The target is an AraC effector-binding domain-containing protein from Tumebacillus.

Target sequence: MTEPRIAEKAAFTVIGLEITGPYQEMERIPALWDSLIRRADEVKFIDTWGVSWDREQDFTYIAAFEICDQSPIPDDMVQRNVAAQRYAVFTHHGKVENLRNTFEYAYKTWLPENGLQRNYAAPFLELYDERWQGNTDESSFEIWLPLK

Starting minibinder sequence: QFPSPLFEDVYSIHHPMSNSAYVLQRLRRAQRLYARFKAENPDGDDDDSERLAELYDRLFSAARGGFSPEEILERAPEFLDRIEEVDRRRRRNR

Here is the predicted structure of the unmutated complex.
Amino acid sequence: MTEPRIAEKAAFTVIGLEITGPYQEMERIPALWDSLIRRADEVKFIDTWGVSWDREQDFTYIAAFEICDQSPIPDDMVQRNVAAQRYAVFTHHGKVENLRNTFEYAYKTWLPENGLQRNYAAPFLELYDERWQGNTDESSFEIWLPLK
Amino acid sequence: QFPSPLFEDVYSIHHPMSNSAYVLQRLRRAQRLYARFKAENPDGDDDDSERLAELYDRLFSAARGGFSPEEILERAPEFLDRIEEVDRRRRRNR
């Protein structure tokens, strides 16, 4: 496991496909990502992010392109501005079936041991970069938990 | 407030399991490499440039056409391996 780190990310803009609903609707998130593929040549993007606002009863999630210019928003996409924020960054290594262990480590061990707490007023982020090569033991991606 | 691990457990169960983010990373890489190639090779009318344009269009047409992630991933190496080979050859010849 890569050691968790503290990172600051400046405010940034994402555009993409959004869903809001009770947590059972998270099973629809893969379809958002599939739909985003069809839109990839409409946008010059820096990275792709999952952006999630988690509330007690429901969530809002956007499967999104990070952009750096003020290009027009394509039809049927939404824009979200993410404020400058400090994050604890955890690297998930391996198959997604083990993701629970990464969240458990973050919330029950690492954050408490460092005197940190997740800021639920800000979204958490998932960064999918070149290390994500599908659902395999060799893949990884980052989970960015906003800090109070 | 109520930072319950239960909703993270539900979230992790339903987190994206597909290859779609990986597809997007391969498409991003293709876009960046092709943009760099065109900037470095502005004349653009040689055999390498024509073949790369064909492979790039084939890849992104599949993405626009709603091909499955697996079908797109089968096409990505056609472009990515070719542009990498062309880049290696042209750097040797400088």
């Amino acid at each position: 496991m890569t050691e968790p780190r503290i990172a600051e990310k400046a405010a940034f803009t994402v555009i993409g496909l959004e869903i809001t609903g009770p947590y059972q609707e998270m099973e629809r998130i893969p379809a958002l990502w599939d739909s985003l593929i069809r839109r990839a040549d409409e946008v010059k993007f820096i990275d792709t992010w999952g952006v999630s606002w988690d509330r007690e009863q429901d969530f809002t999630y956007i499967a999104a392109f990070e952009i750096c210019d003020q290009s027009p928003i394509p039809d049927d996409m939404v824009q979200r501005n993410v404020a400058a924020q400090r994050y604890a960054v955890f690297t998930h290594h391996g198959k997604v079936e083990n993701l629970r262990n990464t969240f458990e480590y973050a919330y029950k061990t690492w954050l408490p041991e460092n005197g940190l707490q997740r800021n639920y007023a800000a979204p958490f982020l998932e960064l999918y970069d070149e290390r994500w090569q599908g659902n395999t033991d060799e893949s990884s991606f980052e989970i960015w938990l906003p800090l109070k | 407030q109520f930072p319950s691990p239960l909703f993270e457990d539900v979230y992790s169960i339903h987190h994206p399991m597909s290859n779609s983010a990986y597809v997007l990373q391969r498409l991003r890489r293709a876009q960046r490499l092709y943009a760099r190639f065109k900037a470095e090779n502005p004349d653009g009318d040689d055999d390498d440039s024509e073949r790369l344009a064909e492979l790039y269009d084939r890849l992104f047409s599949a993405a626009r056409g709603g091909f499955s992630p697996e079908e797109i991933l089968e096409r990505a190496p056609e472009f990515l391996d070719r542009i990498e080979e062309v880049d290696r050859r042209r750097r040797r010849n400088r």

All structures and binding effects described here are computational predictions, not experimental measurements.

## Variant 1: binder position 31

The substitution is Q to I at position 31, in the binder's first helix, where glutamine hydrogen-bonds to the backbone of target A40. Predicted binding is weaker, so the starting design remains the running best. The variant cannot be placed reliably on the target, leaving its contacts unknown. Isoleucine's side chain cannot donate a hydrogen bond, which may explain the loss.

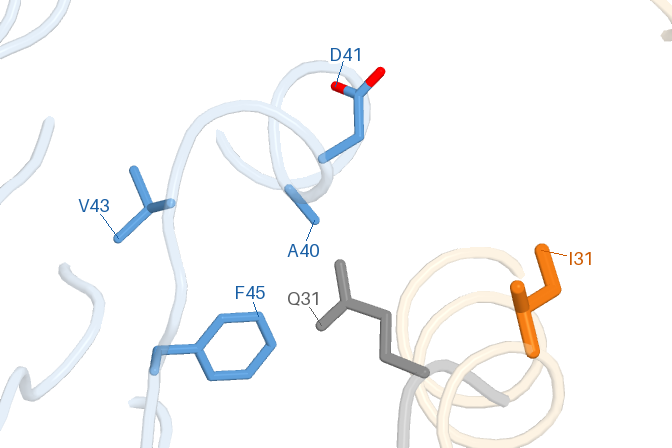
Q to I at binder position 31 near target A40, D41, V43 and F45, with the old side chain gray, the new one orange and target residues blue. The close-ups each come from a single predicted structure, whose polar contacts are dashed; a bond that most other predictions lack is treated as absent in the text.

## Variant 2: binder positions 11 and 20

This variant combines Y to L at position 11 with S to K at position 20, both in the first helix. Y11 lies against target M26, F103 and F124 and hydrogen-bonds to E126; S20 touches target W33 and I37 and hydrogen-bonds to D34. The pair is predicted to weaken binding. The modelled placement is uncertain, and either the lost tyrosine or lysine's bulk could be responsible.

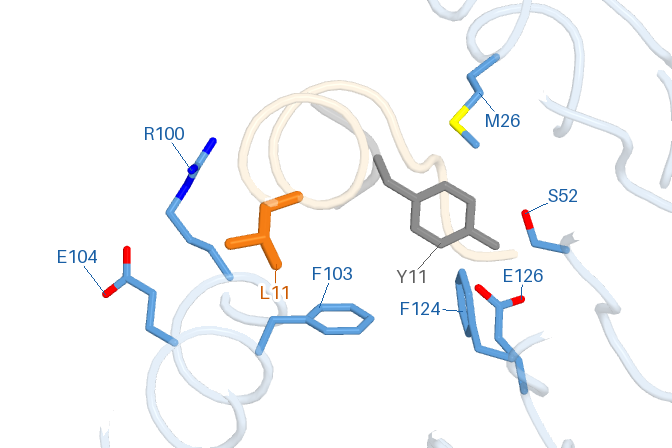
Y to L at binder position 11, near target M26, F103, F124 and E126.

## Variant 3: binder position 28

Next comes R to F at position 28. This first-helix arginine rests against target F45 and hydrogen-bonds to the backbone of I46. Predicted affinity falls, and no dependable binding geometry emerges. Phenylalanine might pair with F45, but it cannot replace the hydrogen bond or offer a positive charge to nearby target acids.

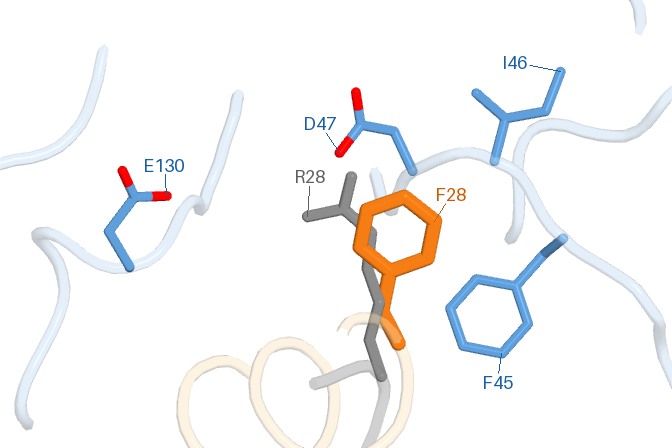
R to F at binder position 28, near target F45, I46, D47 and E130.

## Variant 4: binder positions 7 and 25

The first helix receives F to S at position 7 and Q to V at position 25. F7 contacts target Y23 and D54, while Q25 sits against target Y128 and D129, hydrogen-bonding to T48 and the Y128 backbone. The variant comes out behind in the prediction, with its position unresolved. It gives up both an aromatic surface and a polar amide, and either could matter.

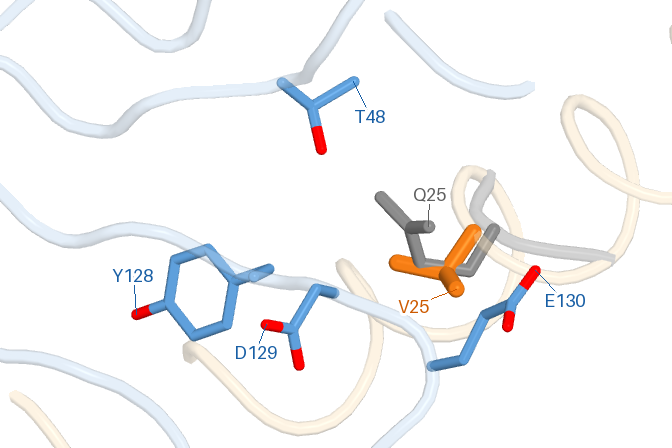
Q to V at binder position 25, near target T48, Y128, D129 and E130.

## Variant 5: binder positions 22 and 23

Neighbors in the first helix change together: Y to D at position 22 and V to M at position 23. Y22 covers target W132 and Q133, and V23 meets target I37. Predicted binding is much weaker, with no trustworthy model of the contacts. Aspartate seems a poor partner for tryptophan's ring, though methionine could also crowd I37.

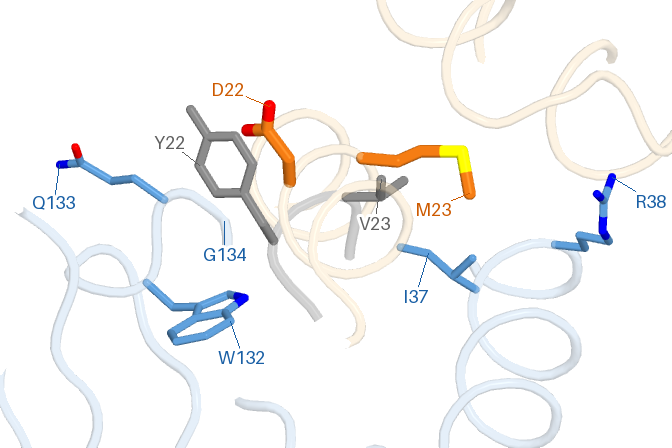
Y to D at binder position 22 and V to M at 23, near target I37, W132 and Q133.

## Variant 6: binder positions 10 and 19

Here V to I at position 10 accompanies N to H at position 19, again in the first helix. V10 touches target Y23, whereas N19 only grazes target G134 and N135. Together they are predicted to impair binding. The arrangement of the complex is uncertain, and the old contacts offer no clear explanation.

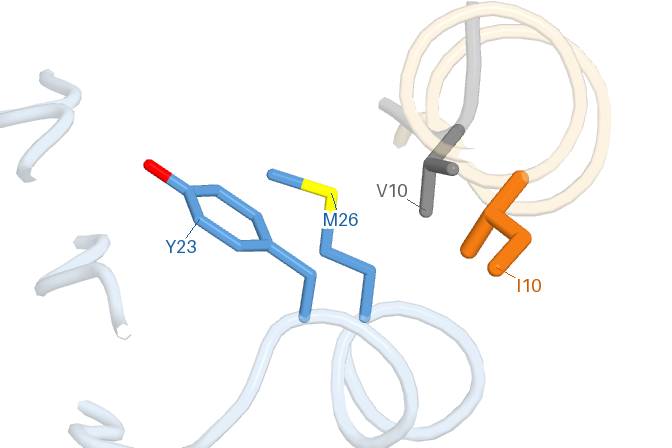
V to I at binder position 10, near target Y23 and M26.

## Variant 7: binder positions 20 and 31

S to K at position 20 returns, now with Q to R at position 31. The serine hydrogen-bonds to target D34, the glutamine to the target's A40 backbone. Predicted affinity falls sharply, and the binder has no reliable placement. Lysine may be too long for the space beside target W33 and I37, but arginine's effect cannot be separated out.

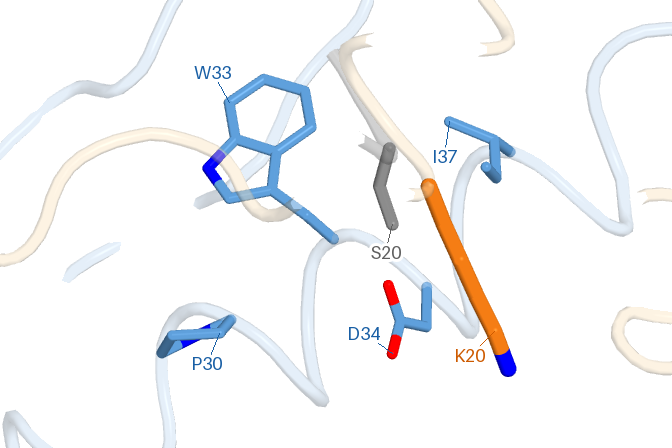
S to K at binder position 20, near target P30, W33, D34 and I37.

## Variant 8: binder position 20

S to V at position 20 alters only the serine that meets target W33, D34 and I37. This variant comes out behind in the prediction, and its contacts cannot be established. Valine adds branching and removes the hydroxyl. Taken with both lysine variants, this suggests the site prefers a small hydrogen-bonding side chain.

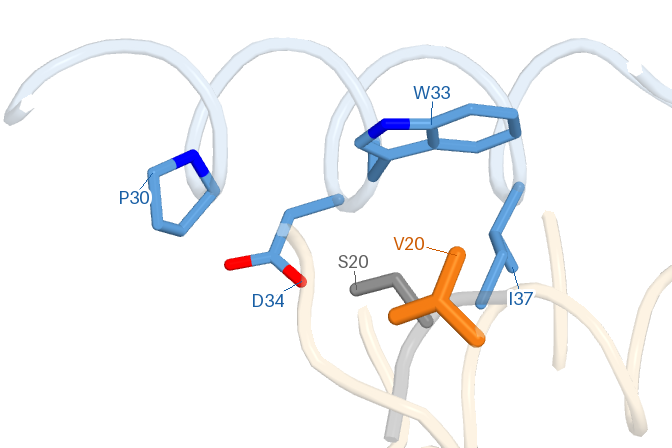
S to V at binder position 20, near target P30, W33, D34 and I37.

## Variant 9: binder position 7

F to Y at position 7 adds a hydroxyl to the ring touching target Y23 and D54. Predicted binding is essentially unchanged, and the starting design stays the running best. The tyrosine instead meets target Y107, while binder P3 loses contact with target Y120. This end of the binder seems able to trade one aromatic partner for another.

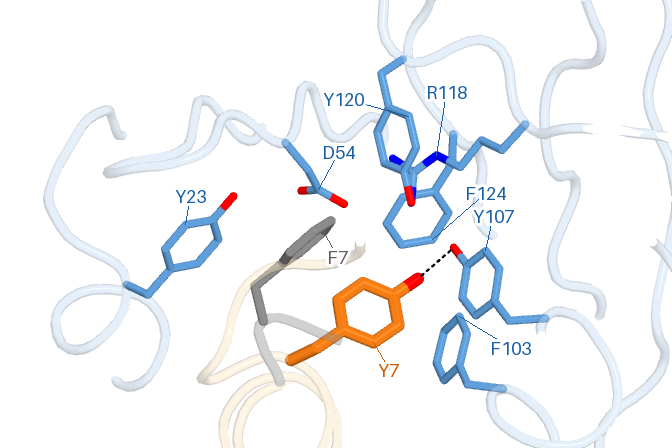
F to Y at binder position 7, near target Y23, D54, Y107 and Y120.

## Variant 10: binder positions 3 and 64

This variant pairs P to S at position 3 with R to Y at position 64. P3, in the N-terminal loop, touches target Y120; R64, in the second helix, forms a salt bridge with target D41. The combination is predicted to weaken binding greatly, and yields no credible bound structure. Losing the charge pair is a plausible cause, as is loosening the loop.

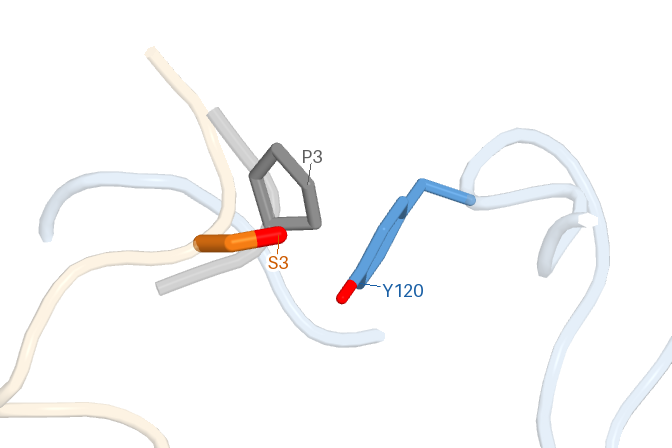
P to S at binder position 3, near target Y120.

## Variant 11: binder position 21

The substitution is A to H at position 21, where a small first-helix side chain touches target Y128. Predicted binding is stronger, and this becomes the running best. Histidine keeps Y128 and also reaches target W33 and W132, probably filling space among their rings that alanine leaves empty.

Elsewhere, binder Q25 gains a hydrogen bond to the target's D129 backbone. Binder Q31 gains one to the V43 backbone and touches F45, while binder L24 loses target L36.

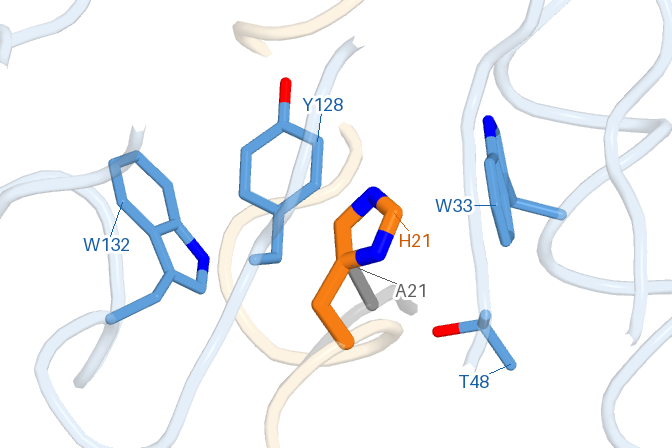
A to H at binder position 21, near target W33, T48, Y128 and W132.

## Variant 12: binder position 4

With H21 in place, S to Q at position 4 lengthens a loop residue that has no consistent target contact. Predicted affinity holds about level, and the substitution is not kept. Glutamine just brushes target Y107, while binder F2 loses that partner and binder Q1 loses its backbone hydrogen bond to target Y120. These contacts appear to matter little.

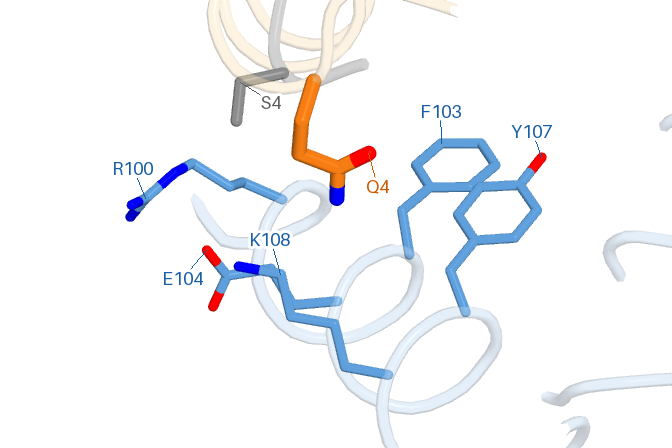
S to Q at binder position 4, near target F103, E104 and Y107.

## Variant 13: binder positions 11 and 60

Y to F at position 11 joins F to Q at position 60. In the running best, Y11 lies against target E97 and L99, and F60, in the second helix, against target A40 and D41. The variant comes out far behind in the prediction, with an uncertain binding geometry. Either the missing hydroxyl at 11 or the missing ring at 60 could account for this.

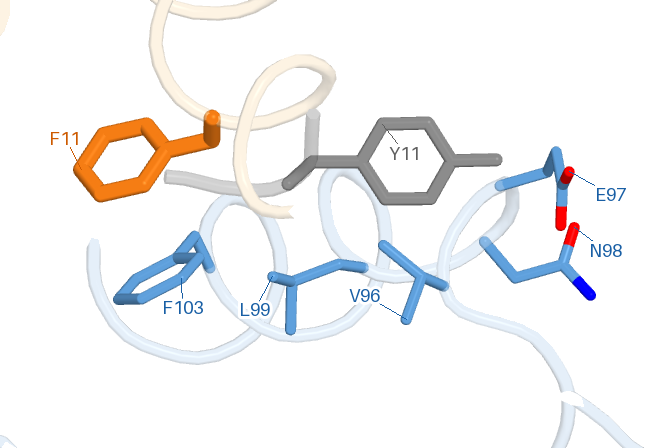
Y to F at binder position 11, near target V96, E97, L99 and F103.

## Variant 14: binder position 2

F to W at position 2 enlarges a loop side chain that now rests on target Y107. Predicted binding stays much the same, so the running best stands. Tryptophan retains Y107 and adds a backbone hydrogen bond to target Y120. A flexible terminus may gain little from an extra contact.

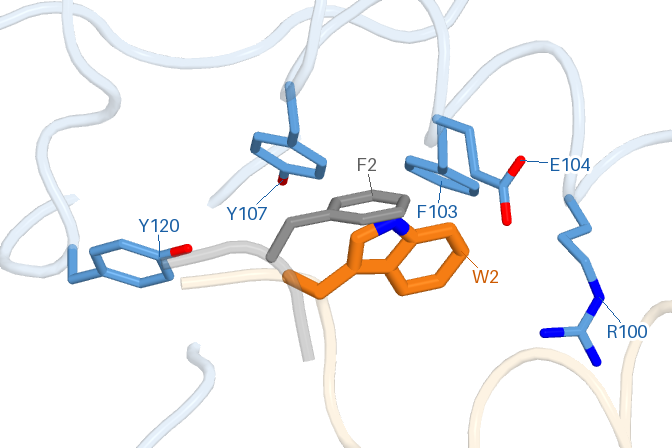
F to W at binder position 2, near target Y107 and Y120.

## Variant 15: binder positions 11 and 25

The substitutions are Y to R at position 11 and Q to K at position 25. Y11 contacts target E97 and L99; Q25 touches target D129 and hydrogen-bonds to the Y128 and D129 backbones. The pair is predicted to impair binding, and its placement is unreliable. Neighboring target acids apparently do not guarantee that positive charges will compensate for the lost ring and amide.

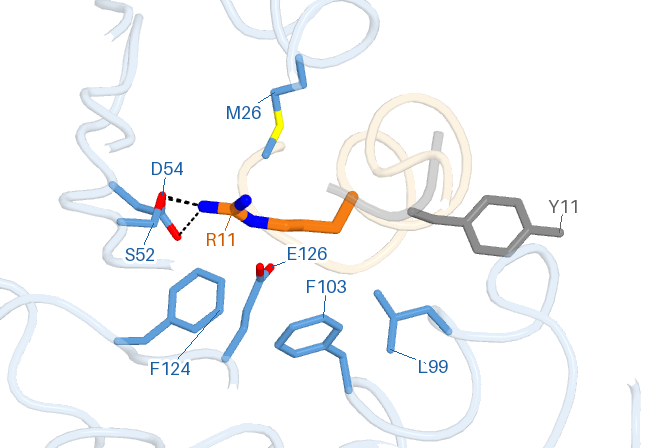
Y to R at binder position 11, near target L99, F103, F124 and E126.

## Variant 16: binder positions 18 and 31

This variant makes S to A at position 18 and Q to K at position 31, both in the first helix. S18 touches target G134 and N135, and its backbone hydrogen-bonds to W132. Q31 contacts target F45 and hydrogen-bonds to the A40 and V43 backbones. Predicted affinity rises substantially, giving a new running best.

A18 keeps the backbone bond and lies against target W132 and N135. K31 preserves glutamine's contacts, leans on target A40, and adds both a salt bridge to D41 and a hydrogen bond to its backbone. The binder also shifts: its P5 gains target Y23, and its L6 gains M26 and F124. Meanwhile, binder V10 loses target M26, Y11 loses L99, and Q25 loses its D129 backbone bond.

Lysine's amine plausibly suits this cluster of oxygens, and alanine may steady the helix, but neither substitution is tested alone.

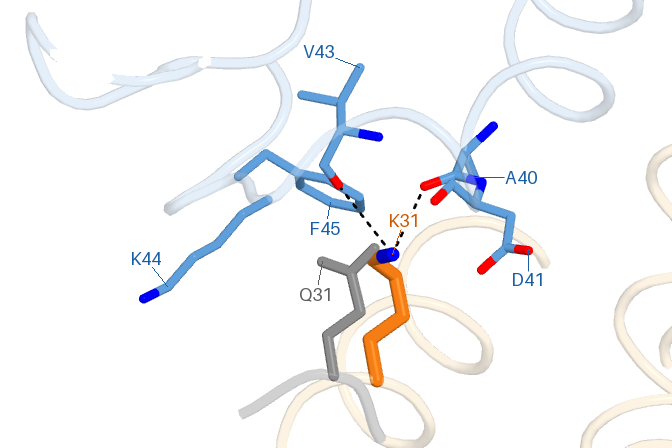
Q to K at binder position 31, near target A40, D41, V43 and F45.

## What the target favors

The best design overall carries A18, H21 and K31. Its modelled interface is confident, and its predicted binding is far stronger than the starting design's.

Final sequence: QFPSPLFEDVYSIHHPMANSHYVLQRLRRAKRLYARFKAENPDGDDDDSERLAELYDRLFSAARGGFSPEEILERAPEFLDRIEEVDRRRRRNR

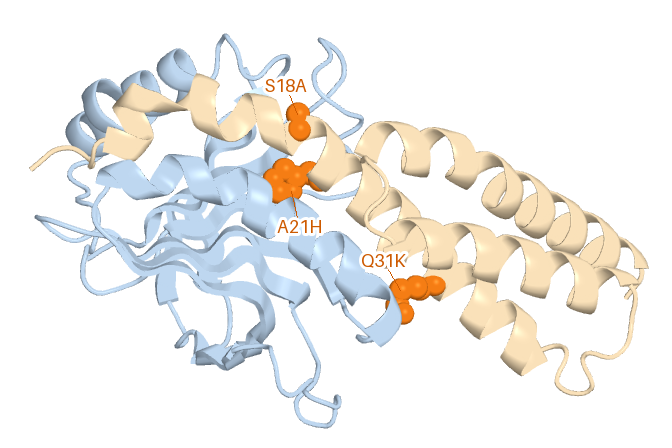
The final complex, with the target pale blue, the binder pale orange and the substituted side chains as orange spheres.

The predictions favor a long helix with a largely nonpolar contact face. Binder L6, F7, V10 and I13 cover the target surface formed by M26, I29, L99, F103 and F124. Further along, histidine at binder position 21 fits among target W33, Y128 and W132, the only gain traced to a single substitution. Beside it, the predictions favor a small serine at 20 for target D34, with binder Y22 against W132 and binder V23 and L24 against I37.

Toward the helix's far end, the target offers backbone oxygens and acids. The favored binder residues are glutamine at 25 for the target's Y128 and E130 backbones, arginine at 28 for I46, D47 and E130, and lysine at 31 for A40, D41 and V43. Binder F60 and R64 also meet D41.

Avoid the nonpolar replacements tried at binder positions 20, 28 and 31, each predicted to weaken binding. Be cautious about replacing Y11, Y22, Q25, F60 or R64, though that evidence comes only from paired substitutions. Positive charge is not a general remedy, and the single substitutions at positions 2, 4 and 7 leave predicted binding about where it was.